Interviewer: The target is the HPt (histidine-containing phosphotransfer) domain-containing protein from Salinibacter ruber.

Target sequence: MSSSGTESPDSRGRLPSSGHLSSSLKRIKDAPVVHTDALRQQASDLGTDALDAPIVRQLVSSFLESSREAVPAVIEAVENNEWDDAAKAAHRIKGGAGHVGAEALAEAGRAIEHGIEEERFDRVRRVAKVLPKTLSNAESKLRETVGSLPK

Starting binder: MSRERREIFELARQVRRRLKSSRSDGSHSRGSEDNLRSLLSFLIRMLRDNGFFDPEFFIILID

Designer: Every structure and outcome here is a computed prediction, not a laboratory measurement.

Interviewer: What's the likely effect of changing the binder's Glu4 to Arg and Ser32 to Thr?

Designer: Likely a gain in binding, and this mutant becomes the reference. On the first helix, Glu4 sits near the target's like-charged Glu65 and Glu69, whereas Arg4 forms salt bridges with both. On the second, Thr32 keeps serine's hydrogen bond to the target's Asp45 and adds packing. Either edit could be helping.

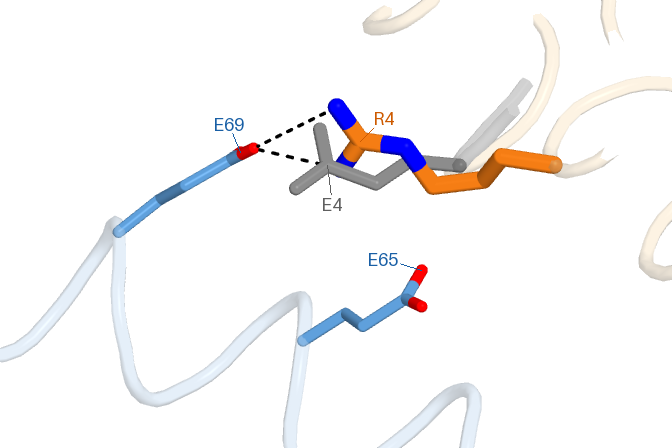
Glu4 to Arg beside the target's Glu65 and Glu69, with the old side chain gray, the new one orange and target residues blue. Here and below, any dashes link polar atoms that lie close in one sampled model; the description keeps to bonds found in a majority of the models.

Interviewer: Predict the outcome of Leu39 to Ser, Met46 to Thr and Asp49 to Tyr on complex formation.

Designer: Complex formation is predicted to be strongly disfavoured. In the reference, these second-helix residues all reach the target: Leu39 lies against Leu59 and His99, Met46 against Ser62 and Ser66, and Asp49 pairs with Arg92. The mutant has no reliable placement, so I can't apportion the loss.

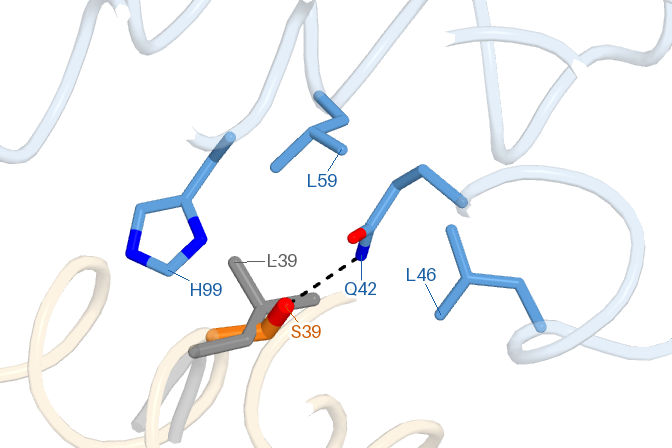
Leu39 to Ser, with the target's Gln42, Leu46, Leu59 and His99.

Interviewer: Predict the consequence of Leu11 to Phe and Leu39 to Phe for target engagement.

Designer: Probably weaker engagement. Both rings keep the leucines' target partners: Ile55, Gln58 and Leu59 for position 11, Leu59 and His99 for position 39. The contacts don't explain the drop, though a rigid ring may fit less comfortably at one or both sites.

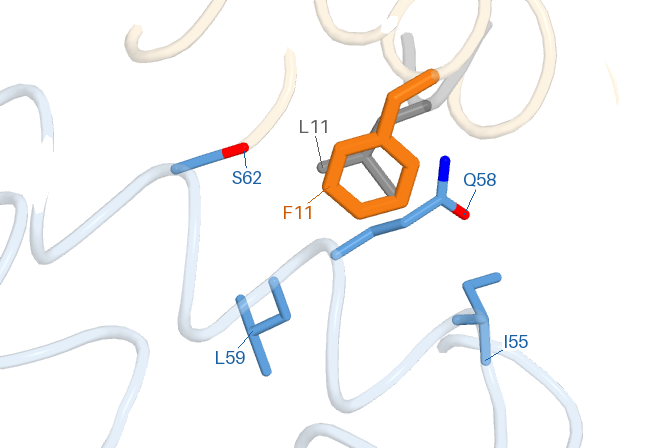
Leu11 to Phe, with the target's Ile55, Gln58, Leu59 and Ser62.

Interviewer: What's the likely effect of Phe42 to Leu?

Designer: Likely no real change in binding, so the reference stays. Both side chains cover the target's Gly95, Gly96 and His99. Glycines leave an exposed stretch of helix backbone, which leucine apparently also covers adequately.

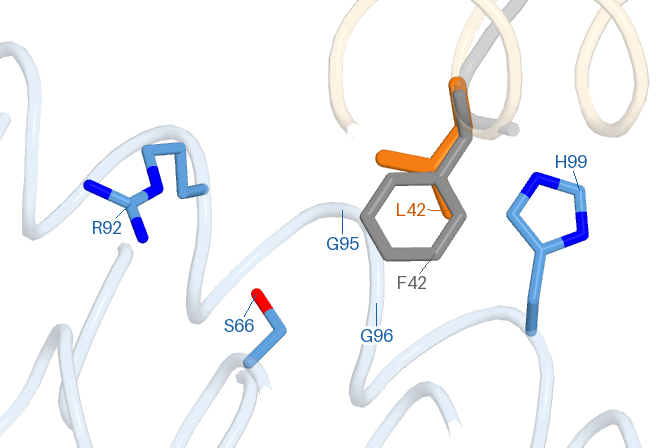
Phe42 to Leu, with the target's Gly95, Gly96 and His99.

Interviewer: How does Leu39 to Trp affect complex formation?

Designer: It is predicted to be strongly disfavoured. Tryptophan keeps the target's Leu59 and His99, reaches Val100 and hydrogen bonds to Gln42. But the binder's Leu36 loses the target's Asp45, and its Phe42 loses His99. I infer that the bulky ring displaces its neighbours, at a cost the new contacts don't repay.

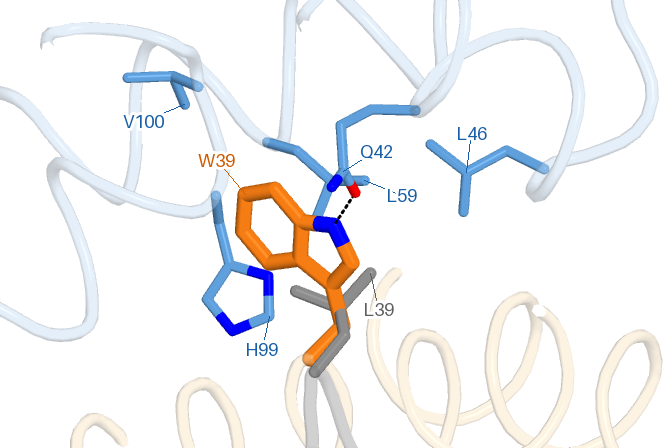
Leu39 to Trp, with the target's Gln42, Leu59, His99 and Val100.

Interviewer: Predict the consequence of Leu36 to Val for engagement.

Designer: Probably weaker engagement. Valine still rests on the target's Asp45, but the binder's Gln14 loses the target's Ile55, and its Glu7 nears the like-charged Glu65. A shorter residue, less suited to a helix, may subtly shift how the binder sits.

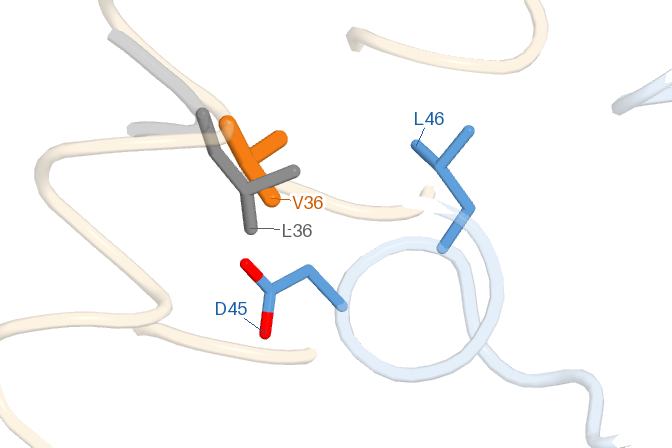
Leu36 to Val, with the target's Asp45 and Leu46.

Interviewer: What's the likely effect of Phe42 to Tyr, Asp49 to Phe and Asp63 to Ala?

Designer: Likely no real change in binding, and none is kept. Tyr42 covers the same target patch as phenylalanine. Phe49 trades a salt bridge with the target's Arg92 for packing against it. Position 63, at the binder's tail, makes no lasting contact either way.

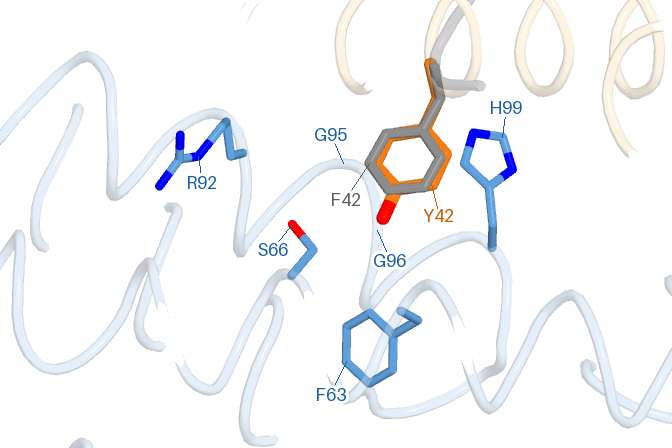
Phe42 to Tyr, with the target's Arg92, Gly95, Gly96 and His99.

Interviewer: Predict the outcome of Gln14 to Asn and Ser38 to Ala on complex formation.

Designer: It is predicted to be disfavoured. Gln14, on the first helix, leans on the target's Ile55, which the shorter asparagine only grazes. Ala38, on the second, lacks the hydroxyl that hydrogen bonds to the target's His99. Either loss could matter.

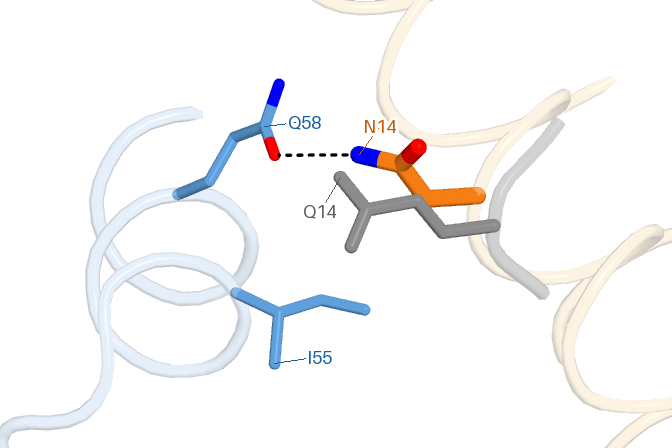
Gln14 to Asn, with the target's Ile55 and Gln58.

Interviewer: What does Phe42 to Tyr alone do for engagement?

Designer: Probably stronger engagement, and this is the new reference. The ring still covers the target's Gly95, Gly96 and His99, while the binder's Asp49 gains packing on the target's Arg92. No hydrogen bond appears for the added hydroxyl, so the contacts explain little. The result suggests that the accompanying edits at 49 and 63 masked this benefit earlier.

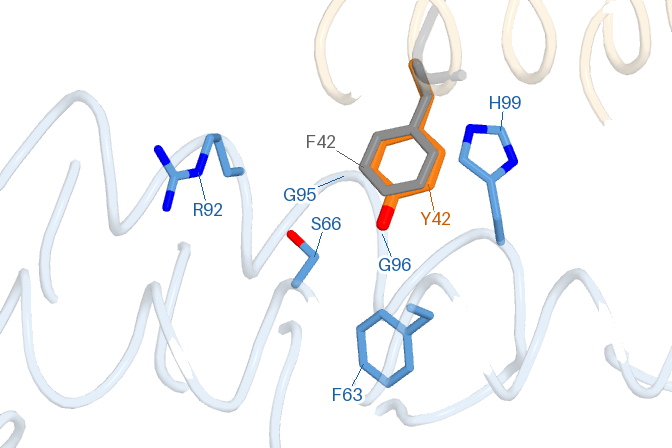
Phe42 to Tyr, with the target's Phe63, Ser66, Gly95, Gly96 and His99.

Interviewer: What's the likely effect of Leu11 to Asn and Tyr42 to Gln?

Designer: Likely a large loss in binding, with no dependable docked arrangement. In the reference, Leu11 meets the target's Ile55 and Leu59, and Tyr42 covers the glycine patch. Polar amides probably replace that packing poorly, though the two effects can't be separated.

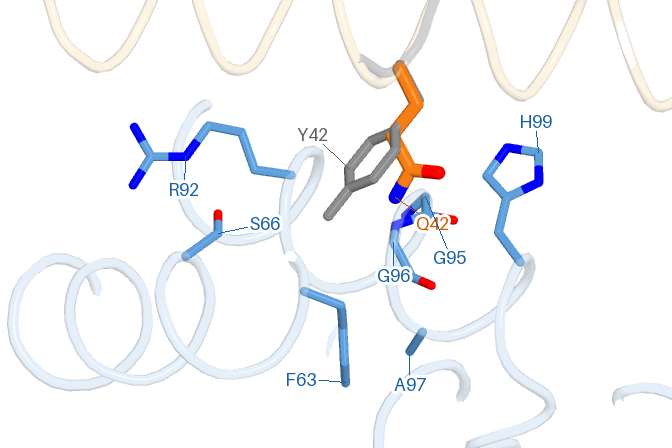
Tyr42 to Gln, laid onto the reference's pose, with the target's Gly95, Gly96 and His99.

Interviewer: Predict the outcome of Arg4 to Thr and Arg18 to Lys on complex formation.

Designer: It is predicted to be disfavoured. Thr4 gives up the salt bridges to the target's Glu65 and Glu69. Further along that helix, Lys18 still touches the target's Leu46 but loses arginine's hydrogen bond to its backbone. Some second-helix contacts also disappear, suggesting a general loosening.

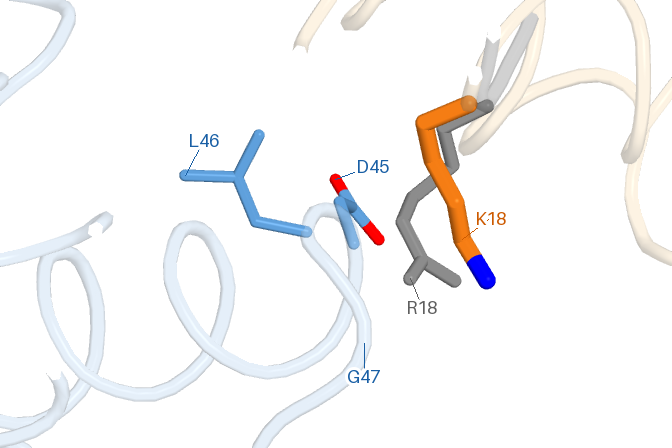
Arg18 to Lys, with the target's Asp45, Leu46 and Gly47.

Interviewer: Predict the consequence of Arg18 to His and Leu39 to Lys for engagement.

Designer: Probably much weaker engagement. His18 preserves both of arginine's contacts with the target's Leu46. Lys39 hydrogen bonds to the target's Gln42 but puts a charge against Leu46 and Leu59, while the binder's Asn35 and Ser38 each lose a hydrogen bond. Burying that charge is a plausible cause, though it isn't isolated.

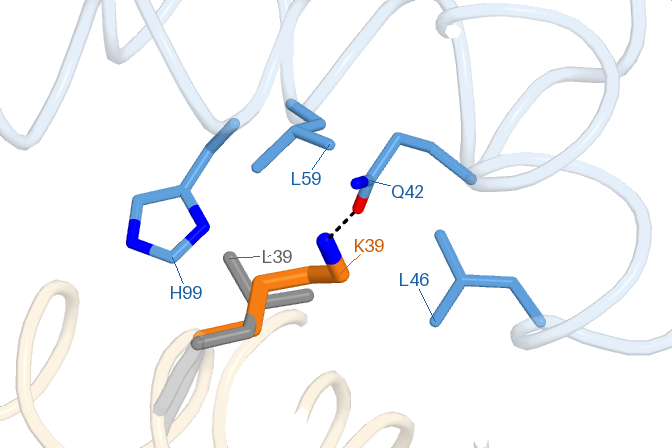
Leu39 to Lys, with the target's Gln42, Leu46, Leu59 and His99.

Interviewer: What's the likely effect of Arg45 to Ala, Met46 to Glu and Asp49 to His?

Designer: Likely a gain in binding, and all three enter the reference. Where Met46 packs against the target's Ser62 and Ser66, Glu46 hydrogen bonds to Ser66 and forms a salt bridge with Arg92. His49 gives up aspartate's bridge to that arginine but hydrogen bonds to both it and Glu69. Position 45 has no stable contact before or after. The new polar network seems to suit this charged patch, though no single edit can take the credit.

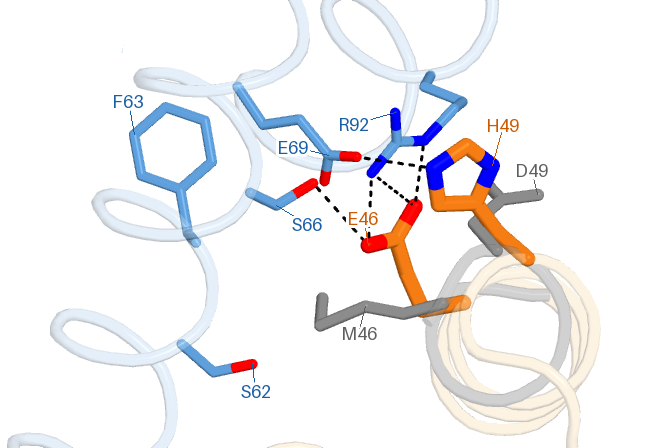
Met46 to Glu and Asp49 to His, with the target's Ser62, Ser66, Glu69 and Arg92.

Interviewer: How do Lys20 to Arg and Asp54 to Thr affect complex formation?

Designer: They are predicted to leave it essentially unaffected, and aren't kept. Neither position, one on the first helix and one in a loop, holds a contact with the target before or after.

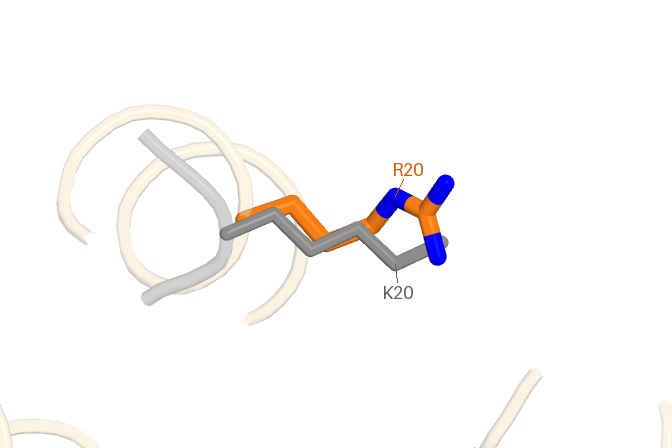
Lys20 to Arg, with no target residue close enough to be drawn.

Interviewer: Predict the consequence of Arg4 to Asn and Asn35 to Leu for engagement.

Designer: Probably weaker engagement. Asn4 touches the target's Glu65 as arginine does, but without a complementary charge. Leu35, on the second helix, rests on the target's Asp45 and forfeits asparagine's hydrogen bonds to it and Gln42. Either edit may leave polar target groups less well satisfied.

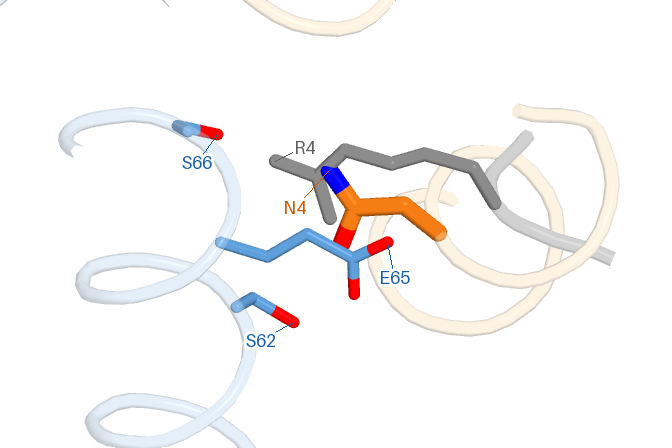
Arg4 to Asn, with the target's Ser62, Glu65 and Ser66.

Interviewer: What's the likely effect of Ile8 to Leu?

Designer: Likely no real change in binding, so the reference stands. Both of these similar side chains only brush the target's Ser62 from the first helix.

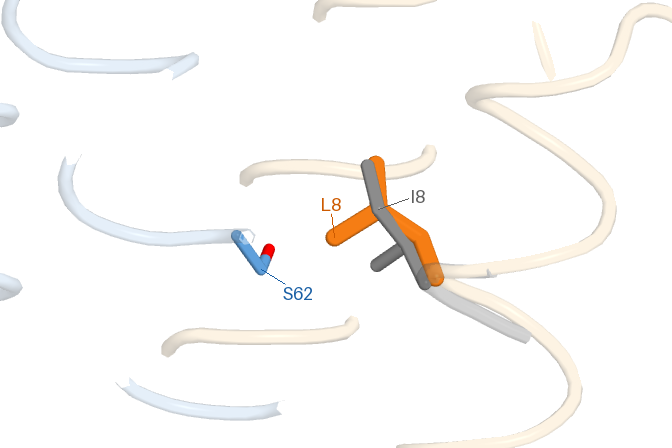
Ile8 to Leu, with the target's Ser62.

Interviewer: Which design comes out best overall?

Designer: The one carrying Arg4, Thr32, Tyr42, Ala45, Glu46 and His49. It is predicted to bind far better than the starting design, with a confidently modelled interface.

Its sequence: MSRRRREIFELARQVRRRLKSSRSDGSHSRGTEDNLRSLLSYLIAELRHNGFFDPEFFIILID

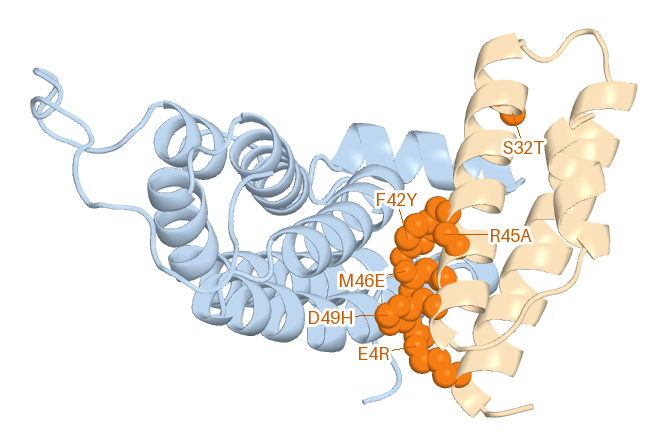
The whole final complex, with the target pale blue, the binder pale orange and side chains that differ from the start as orange spheres.

Interviewer: What does this target want from a binder?

Designer: The predictions favour a hydrophobic centre, with the binder's Leu11 and Leu39 against the target's Leu59, and Tyr42 over its Gly95, Gly96 and His99. Position 39 looks particularly demanding: every mutant replacing its leucine fares worse, although only tryptophan appears alone.

Around that centre, they favour matched polar groups. The binder's Arg3 and Arg4 face the target's acidic Glu65, while Glu46 and His49 engage its Ser66, Glu69 and Arg92. The binder's Thr32 and Asn35 hydrogen bond to Asp45, and Ser38 to His99. Long side chains at 14 and 18 reach the target's Ile55 and Leu46, and leucine is preferred to valine at 36.

They argue against extra bulk or charge at 39, polar amides at 11 and 42 together, and stripping hydrogen-bonding groups from the rim. The edits at 8, 20 and 54, with little or no target contact, offer no predicted gain.